# Fitting an antibody Fv to a two-helix site on an Hpt domain

The target is an Hpt domain protein from Oceanospirillales; domains of this family typically relay phosphoryl groups in bacterial signalling.

Target sequence: MLNLESLHEMVGNDPDMVKELLGQFIETTQDDMRNLQDAIAAGNTRDVAGLAHRIKGSCFVVGASQLAEFADLLERDGREDNASRFDDLSSKIAAEFQQVLNAIDKLR

Starting design, an antibody Fv (VH, then VL): VH: EVQLVQSGAEVKKPGASVKVSCKASGYTFTDQLIYWVRQAPGQGLEWIGEIDPEDGETNFNEKFKSRATLTVDTSTSTAYLELSSLRSEDTAVYYCARGWSLAYWGQGTLVTVSS VL: DIQMTQSPSSLSASVGDRVTITCKASQNIRIFLAWFQQKPGKAPKGLIYSASYQYSGVPSRFSGSGSGTDFTLTISSLQPEDFATYYCQQGDSSPITFGQGTKVEIK

Predicted starting complex, target first:
């Protein structure tokens, strides 16, 4: 789910600026999610927390609140060295990211 | 399981119209764009247009804009392409596809236009 | 409209070969390039999105690279089931456009 209100507060209603920021969000978040999968597979809870923190920060820029919530939970679990929900939360992050991509698709 | 199931093959004469259906299941129909793409025999893929099922907003390839109509019926989760004033060069397989990067495709509908 | 040009138009290769297909956009499309595989009589199937990211279930031998205007699909070790036509597609700007296709045949 995507709320453009935050994005418009940052950059106004310029369609080219909005398109640029959404493209940057996609690029960085896809890369962070790929690295997140690697960190989970390696059992590296510190890297999981750091990558989840990066994803959360990107979500605030574009107003992806639900994705930010899942990233926040994963970050907290990673900082607590608690891998018990990593598979569940990473699946929720992936599913929510796909919904965000579909919402961005409609803005083209 | 996400599925896009299209209506069956059609044979039409030049000047007629055709209406192809694409029934979606396995996801929330209004959440994703529906794209329409065709492929003439032995040729590549050609985008016709797209529709947002949430509000009915469309965008078309200029080549088709005057002859193509895209609609949806949200109560049946079905998208429709109607192509009018058919010519022999409109003979093709017509596909619906959905979502970002056209992740899922229907099985295709062969439309043959012959005199 | 953004023109997408694939090279080569066709190629023949043996099972086990490394196959490389290129796609050039007429203007900057950032990373928003997808690759599709189509077998005769079948609908296209997604292989790669966002230039380098595999769709779920796609064999690891398929990889993509590039950004801007120049993109590459690589099949690291060709298998008999990879016999198909491959298309690139830009999703950066409306209208979306496809490359003309590259037919991969077994020698």
């Amino acid at each position: 789910m995507l709320n453009l209100e935050s994005l418009h507060e940052m950059v106004g209603n310029d369609p080219d600026m909005v398109k640029e920021l959404l493209g940057q969000f996609i690029e960085t978040t896809q890369d962070d999610m790929r690295n997140l999968q690697d960190a989970i597979a390696a059992g590296n809870t510190r890297d999981v927390a750091g990558l989840a923190h990066r994803i959360k920060g990107s979500c605030f820029v574009v107003g992806a609140s639900q994705l930010a919530e899942f990233a926040d939970l994963l970050e907290r679990d990673g900082r607590e060295d608690n891998a018990s929900r990593f598979d569940d939360l990473s699946s929720k992050i992936a599913a929510e990211f796909q919904q965000v991509l579909n919402a961005i698709d409609k803005l083209r | 399981e996400v599925q896009l199931v299209q209506s069956g093959a059609e044979v039409k004469k030049p000047g007629a119209s055709v209406k192809v259906s694409c029934k979606a299941s396995g996801y929330t129909f209004t959440d994703q764009l529906i794209y329409w793409v065709r492929q003439a025999p032995g040729q590549g893929l050609e985008w016709i247009g797209e529709i947002d099922p949430e509000d009915g907003e469309t965008n078309f390839n200029e080549k088709f804009k005057s002859r193509a109509t895209l609609t949806v019926d949200t109560s049946t989760s079905t998208a429709y392409l109607e192509l009018s004033s058919l010519r022999s060069e409109d003979t093709a397989v017509y596909y619906c596809a959905r979502g970002w990067s056209l992740a899922y495709w229907g099985q295709g509908t062969l439309v043959t236009v012959s005199s | 409209d953004i023109q997408m040009t694939q090279s080569p138009s066709s190629l023949s290769a043996s099972v086990g070969d490394r196959v490389t297909i290129t796609c050039k956009a007429s203007q900057n499309i950032r990373i928003f390039l997808a690759w599709f595989q189509q077998k005769p009589g079948k609908a296209p199937k997604g292989l790669i999105y966002s230039a380098s990211y595999q769709y779920s279930g796609v064999p690891s031998r398929f990889s993509g690279s590039g950004s801007g205007t120049d993109f590459t699909l690589t099949i690291s070790s060709l298998q008999p089931e990879d016999f198909a036509t491959y298309y690139c597609q830009q999703g950066d700007s409306s209208p979306i456009t496809f490359g003309q296709g590259t037919k991969v045949e077994i020698k």

Every structure and every binding effect described here was computed, not measured. Residues are numbered sequentially along each chain shown, not by an antibody scheme.

The site spans two stretches of target helix. One, from Asp16 to Arg34, mixes charged residues with the nonpolar Leu22, Gly23 and Ile26. The other runs from Gln99 through Lys106, with Arg108 in the loop beyond. In the starting model, VL covered most of the first stretch: Arg30 and Asp92 lay near Lys19 and Glu20, Phe32 sat on Gly23 and Ile26, and Tyr53 reached Gln30 and Arg34. VH covered the second: Asp52 and Glu54 paired with Lys106, Tyr35 bonded to Asp105 and Arg108, and Trp100 lay against Ile26, Leu101 and Asp105. This design was the first baseline.

## 1. VH D31T + VH D52E + VL S50N

In the baseline, VH Asp52 (CDR-H2) packed against target Lys106 and formed a salt bridge with it. VH Asp31 (CDR-H1) made only slight contact with Asn102 and Lys106, while VL Ser50 (CDR-L2) hydrogen-bonded to Gln30. The candidate was predicted to be strongly deleterious, so the baseline stood. No reliable placement on the target emerged. D52E keeps the charge but lengthens the side chain, which may have disturbed the Lys106 pairing; the three replacements cannot be separated.

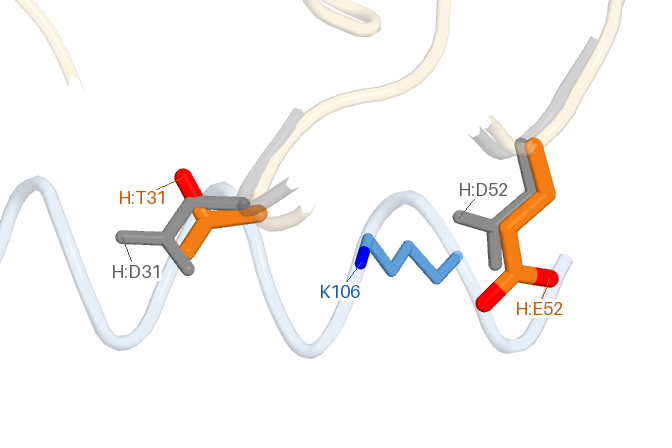
VH D52E and D31T near target Lys106, with the variant laid onto the earlier pose; old side chains are gray, new ones orange and target residues blue. In every panel, a dashed line is a polar contact in that particular model; the discussion ignores those that don't recur across predictions.

## 2. VL D92S

VL Asp92, in CDR-L3, held target Lys19 twice: through a backbone hydrogen bond and through a side-chain salt bridge. Replacing it with serine was predicted to be beneficial, and D92S was carried into the baseline. Ser92 kept the backbone bond but gave up the salt bridge. Nearby, VL Arg30 moved out of its like-charge contact with Lys19 and added a salt bridge to Glu27. Relief of that repulsion may have outweighed the lost ion pair.

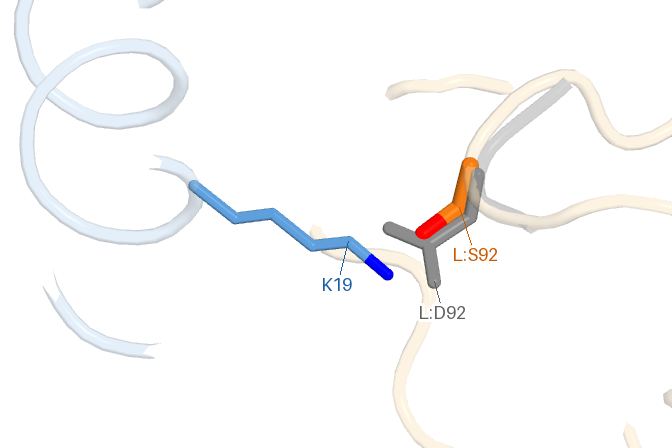
VL D92S beside target Lys19.

## 3. VH T30Q + VH W100N + VL S52Y

VH Trp100 (CDR-H3) packed on target Ile26, Leu101 and Asp105, and its backbone bonded to Asn102. VH Thr30 made a backbone hydrogen bond to Lys106, and VL Ser52 bonded to Arg34 through backbone and side chain. This candidate ranked far lower, leaving the baseline unchanged. The model could not settle on a way of binding. Losing the broad aromatic surface at VH 100 is a plausible contributor, though the other two replacements may share the blame.

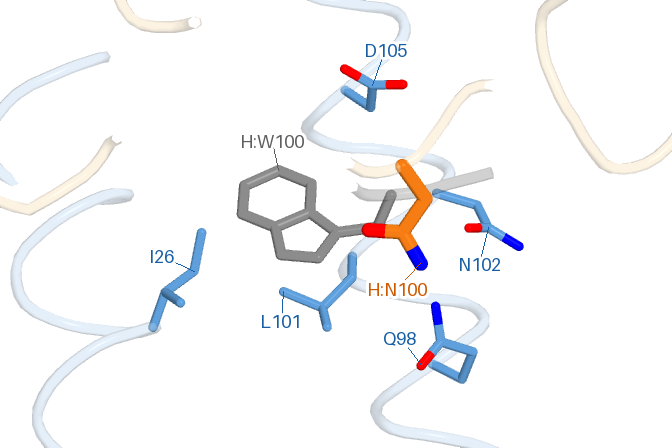
VH W100N with target Ile26, Gln98, Leu101, Asn102 and Asp105.

## 4. VL Y49N

VL Tyr49 is a framework residue that only grazed target Gln30. Its replacement by asparagine was nonetheless predicted to be strongly deleterious, and the baseline was kept. The complex lost any dependable predicted arrangement. So slight a contact does not explain so large an effect; the loss of a large aromatic side chain may have mattered within the antibody itself.

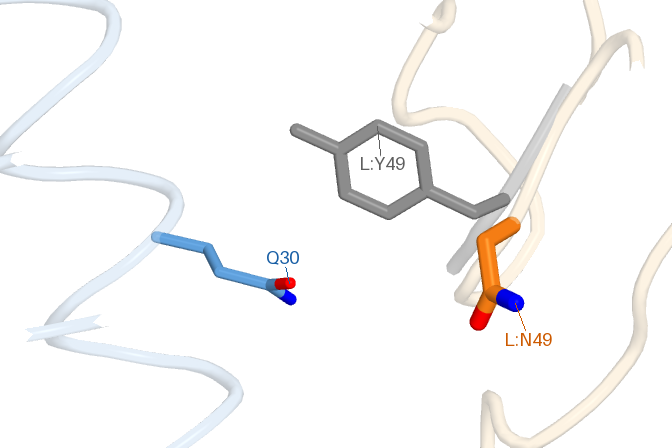
VL Y49N near target Gln30, with the variant laid onto the earlier pose.

## 5. VL G91H

VL Gly91, in CDR-L3, offered no side chain, but its backbone hydrogen-bonded to target Arg108. The histidine candidate ranked far lower and was not adopted. His91 retained only marginal contact with Arg108, and the whole binder shifted on the target. A bulky ring where there had been none probably crowded this part of the interface.

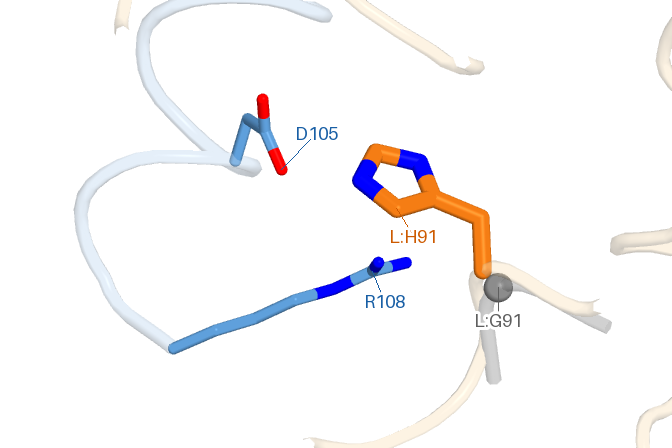
VL G91H with target Asp105 and Arg108.

## 6. VH T30Y + VL R30Q + VL S92E

In the baseline, VL Arg30 (CDR-L1) paired with target Glu20 and Glu27 and lay against Gln24. VH Thr30 and VL Ser92 made backbone hydrogen bonds to Lys106 and Lys19, respectively. Together the replacements were predicted to be deleterious; none was retained. Both backbone bonds survived, and Glu92 gained a salt bridge to Lys19, but Gln30 kept only faint contacts. Neutral glutamine cannot replace arginine's ion pairs, which may account for part of the decline.

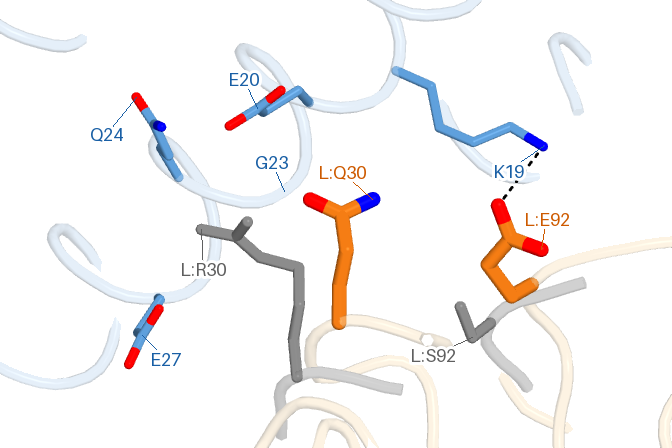
VL R30Q and S92E with target Lys19, Glu20, Gly23, Gln24 and Glu27.

## 7. VH E54Q + VL F32P + VL G91N

VH Glu54 (CDR-H2) formed a salt bridge with target Lys106. VL Phe32 (CDR-L1) packed on Gly23 and Ile26, and the backbone of VL Gly91 bonded to Arg108. The candidate ranked far lower, and the baseline remained in place. Its predicted placement was unreliable. The set removed a charge and an aromatic ring at once, either of which could have hurt, and the model does not say which mattered more.

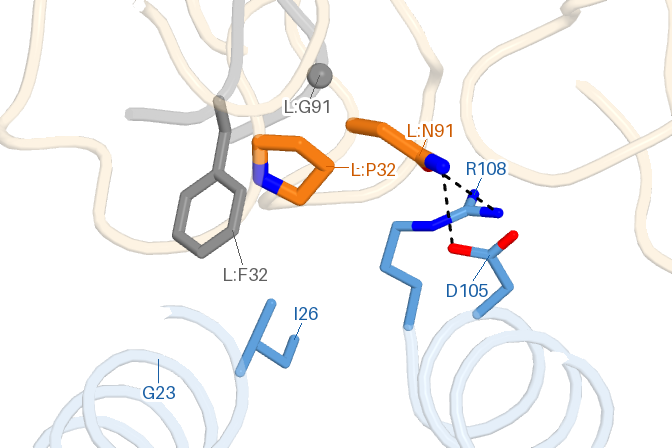
VL G91N and F32P with target Gly23, Ile26, Asp105 and Arg108.

## 8. VL R30S

This candidate changed only VL Arg30, with its salt bridges to target Glu20 and Glu27. Serine was predicted to be deleterious, so arginine stayed. Ser30 merely brushed Lys19, Glu20 and Gly23. The binder also shifted: VH Asp31 gained backbone bonds to Gln99 and Asn102, while VH Thr30 and Glu54 lost their contacts with Lys106. A short, uncharged side chain probably could not anchor this edge of VL.

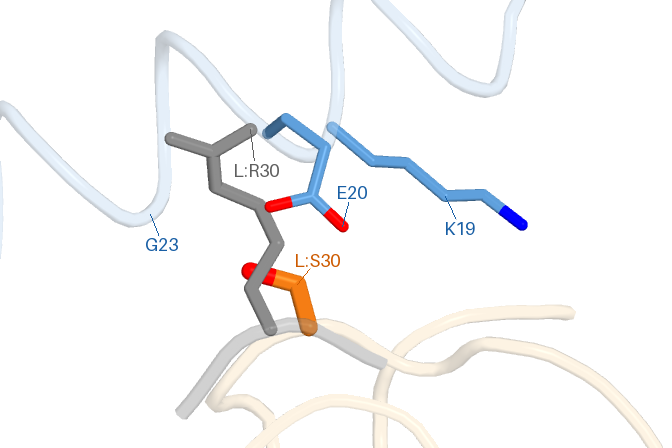
VL R30S with target Lys19, Glu20 and Gly23, with the old binder laid onto the new pose.

## 9. VH D52S + VL Y53W + VL S92T

VH Asp52 still paired with target Lys106. VL Tyr53 (CDR-L2) packed on Gln30 and Arg34 and hydrogen-bonded to the backbone of Asp31, while VL Ser92 held Lys19 through its backbone. The combination ranked lower, and the baseline carried on as before. Ser52 made little contact with Lys106, Trp53 touched only Arg34, and Thr92 preserved the backbone bond. Loss of the negative charge opposite Lys106 is one likely cause, though Y53W may also have contributed.

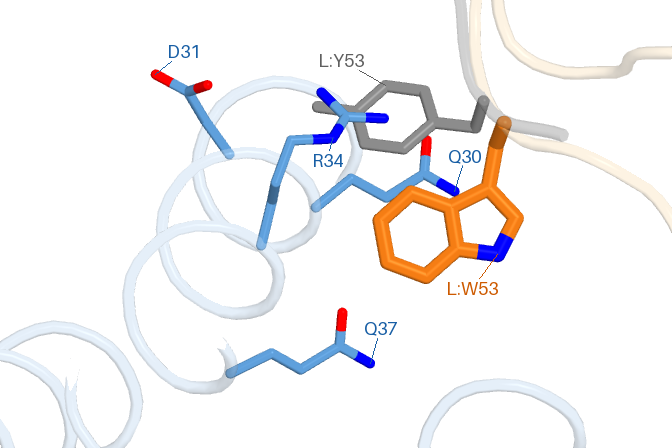
VL Y53W with target Gln30, Asp31, Arg34 and Gln37.

## 10. VL F32Q

VL Phe32 packed on target Gly23 and Ile26, a nonpolar patch on the first helical stretch. Glutamine here was predicted to be deleterious, and phenylalanine was retained. Gln32 made only weak contact with the same two residues, although VL Arg30 newly packed on Gly23. A polar side chain is probably a poorer match for Ile26 than an aromatic ring.

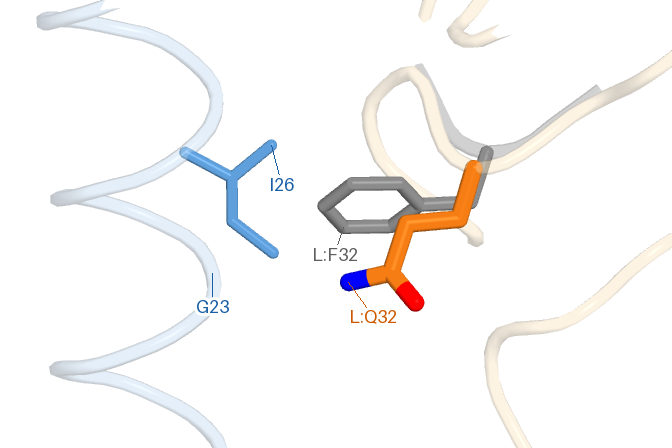
VL F32Q with target Gly23 and Ile26.

## 11. VH L33V + VH D52Y + VL R30I

VH Leu33 (CDR-H1) packed on target Asp105 and Lys106, next to the Asp52 salt bridge with Lys106. Across the interface, VL Arg30 paired with Glu20 and Glu27. The candidate ranked far lower, so nothing was carried forward. No trustworthy binding arrangement was predicted. D52Y and R30I each removed a charge that had faced an opposite one, a reasonable explanation that still leaves the role of L33V open.

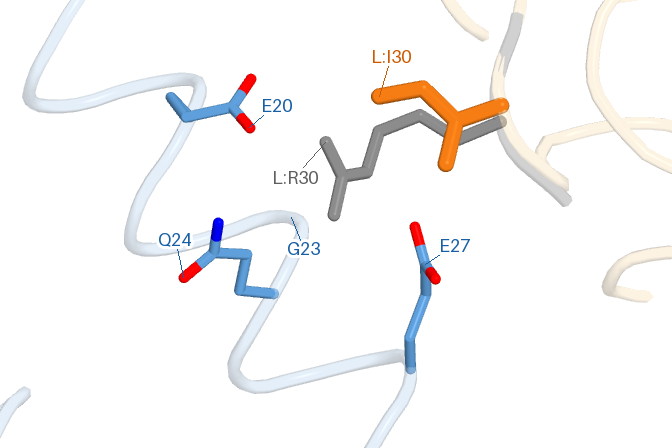
VL R30I with target Glu20, Gly23, Gln24 and Glu27, with the variant laid onto the earlier pose.

## 12. VH L33V + VH Y35L + VL S92T

VH Tyr35 (CDR-H1) hydrogen-bonded to target Asp105, which VH Leu33 also touched along with Lys106. VL Ser92 kept its backbone bond to Lys19. These replacements were predicted to be strongly deleterious together, and the baseline held. The modelled complex was again too uncertain to interpret. Leucine cannot supply the hydrogen bond made by Tyr35, which may have weakened the grip on Asp105.

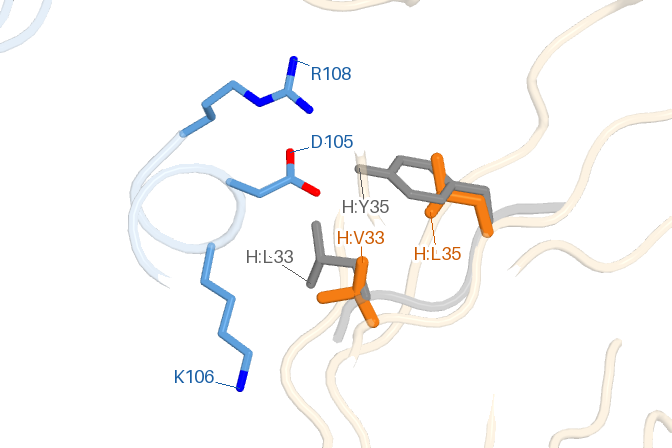
VH L33V and Y35L with target Asp105, Lys106 and Arg108, with the variant laid onto the earlier pose.

## 13. VL I31V

VL Ile31, in CDR-L1, packed on target Glu27. Valine is a close relative, one methylene smaller. Even so, the candidate ranked lower, and isoleucine stayed. Val31 still packed on Glu27, but the backbone hydrogen bond from neighbouring VL Ser92 to Lys19 disappeared. The smaller side chain may have slightly loosened this region.

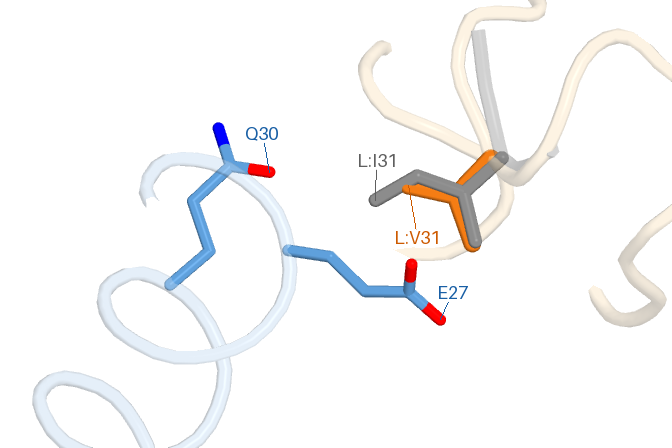
VL I31V with target Glu27 and Gln30.

## 14. VH Y35R + VH D52S + VL Y53W

VH Tyr35 bonded to target Asp105, VH Asp52 paired with Lys106, and VL Tyr53 spanned Gln30, Arg34 and the backbone of Asp31. The three replacements were jointly predicted to be strongly deleterious, leaving the baseline intact. No dependable pose was found. Y35R introduced a positive charge in a region containing Lys106 and Arg108 while D52S removed a negative one, so repulsion is a possible cause.

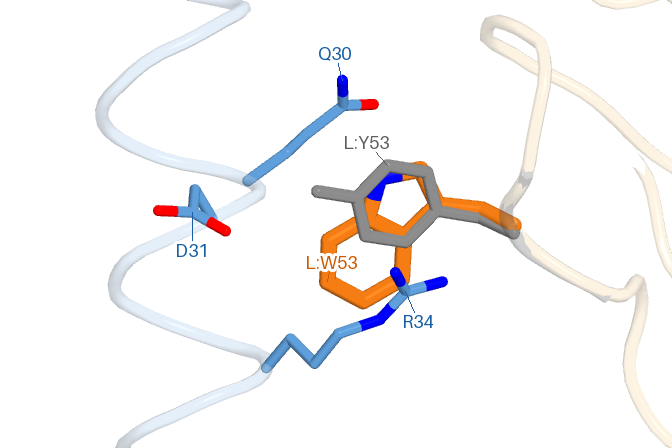
VL Y53W with target Gln30, Asp31 and Arg34, with the variant laid onto the earlier pose.

## 15. VH L33Y + VL Y53E + VL S93E

VH Leu33 packed on target Asp105 and Lys106, VL Tyr53 on Gln30 and Arg34, and VL Ser93 (CDR-L3) hydrogen-bonded to Lys19. The candidate ranked far lower and was set aside. The binder had moved to a different surface: Tyr33 now contacted Arg76, Asp77 and Glu80, Glu53 had no lasting target contact, and Glu93 only skimmed Ser84. The larger Tyr33 may not have fitted the original site, but the contacts do not show which replacement caused the move.

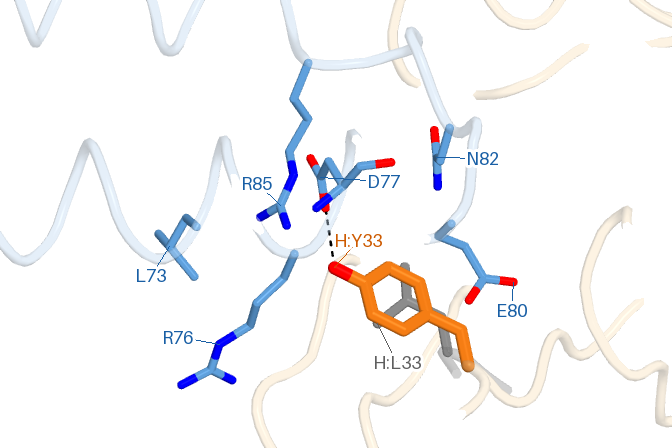
VH L33Y with target Leu73, Arg76, Asp77, Glu80, Asn82 and Arg85, with the old binder laid onto the new pose.

## 16. VL F32A

The residue replaced was again VL Phe32, the ring resting on target Gly23 and Ile26. Alanine was predicted to be strongly deleterious, and the baseline kept its phenylalanine. The binder no longer had a confidently predicted position. Alanine is nonpolar but small, so the likely problem was lost contact area.

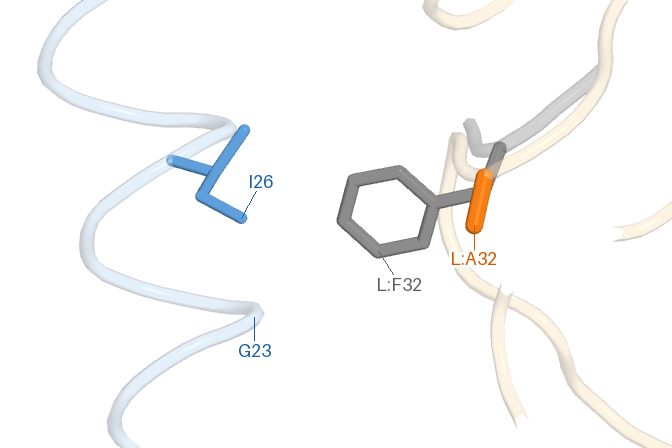
VL F32A with target Gly23 and Ile26.

## 17. VH Q32S + VH W100Y + VL R30W

VH Gln32 packed on target Asn102; VH Trp100 covered Ile26, Leu101 and Asp105; and VL Arg30 paired with Glu20 and Glu27. This candidate was predicted to be beneficial, and all three replacements entered the baseline. Ser32 still packed on Asn102. Tyr100 kept Leu101, Asp105 and the backbone bond to Asn102, but released Ile26. Trp30 packed on Asp16, Lys19 and Glu20 and hydrogen-bonded to Glu20. Elsewhere, VH Glu50 gained a salt bridge to Arg108, while VL Ser50 and Ser52 lost hydrogen bonds. Trp30's broad contact may have compensated for arginine's lost charge, but the gain belongs to the set.

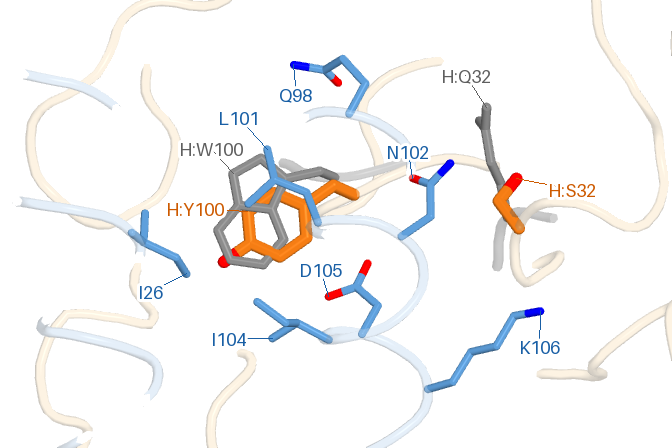
VH W100Y and Q32S with target Ile26, Gln98, Leu101, Asn102, Ile104, Asp105 and Lys106.

## 18. VH I34M + VL Y49N + VL G91H

In the updated baseline, VL Tyr49 hydrogen-bonded to target Gln30, VL Gly91 had only slight contact with Arg108, and VH Ile34 had no lasting target contact. The combination was predicted to be beneficial and was carried forward. His91 hydrogen-bonded to Asp105, and VL Ser94 gained a bond to Arg108. Asn49 barely met Gln30, and VL Tyr53 lost its bond to Asp31. The new polar contacts may have helped, but they do not reveal why Y49N and G91H, each harmful alone in an earlier baseline, were tolerated here.

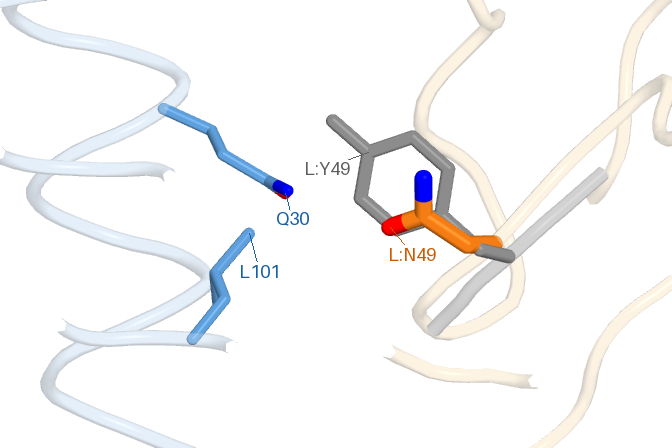
VL Y49N with target Gln30 and Leu101.

## The final design

The last baseline was the best overall, ranking far higher than the starting design, with a confidently predicted interface. It carried VH Q32S, I34M and W100Y, and VL R30W, Y49N, G91H and D92S.

Final design (VH, then VL): VH: EVQLVQSGAEVKKPGASVKVSCKASGYTFTDSLMYWVRQAPGQGLEWIGEIDPEDGETNFNEKFKSRATLTVDTSTSTAYLELSSLRSEDTAVYYCARGYSLAYWGQGTLVTVSS VL: DIQMTQSPSSLSASVGDRVTITCKASQNIWIFLAWFQQKPGKAPKGLINSASYQYSGVPSRFSGSGSGTDFTLTISSLQPEDFATYYCQQHSSSPITFGQGTKVEIK

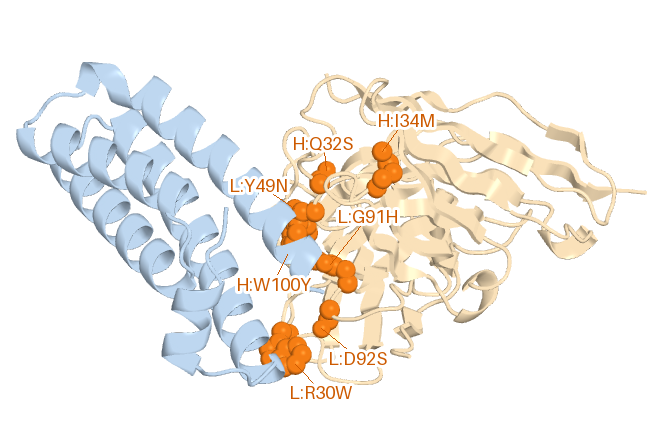
The whole final complex, with the target pale blue, the binder pale orange and the side chains that differ from the start shown as orange spheres.

## What this target wants from a binder

The clearest lesson comes from VL 32. The predictions favored an aromatic ring against Gly23 and Ile26: glutamine and alanine each ranked lower when tested alone. At VL 31, isoleucine was favored over even the slightly smaller valine. At VL 30, arginine outranked serine, and the successful tryptophan suggests that broad contact can also serve near Lys19 and Glu20, although it arrived with other replacements. Small, weakly interacting side chains are best avoided there.

At VL 92, serine was favored over aspartate, so another salt bridge to Lys19 is not automatically useful. On the VH side, the safest choices were to keep Asp52 opposite Lys106, Leu33 beside it and Tyr35 bonded to Asp105. Every candidate that altered them ranked lower, but always with several replacements together. The same doubt applies to keeping VL Tyr53. At VH 100, tyrosine was acceptable within a favorable set, whereas asparagine appeared only in an unfavorable one; an aromatic residue is the sensible default.

VL 49 and 91 depended on context. Asparagine and histidine were predicted to be harmful alone but formed part of a beneficial set later, so neither position supports a fixed rule. Overall, the predictions favor an aromatic and nonpolar VL surface over the first helical stretch, acidic and hydrogen-bonding VH residues around Asp105, Lys106 and Arg108, and caution about removing either.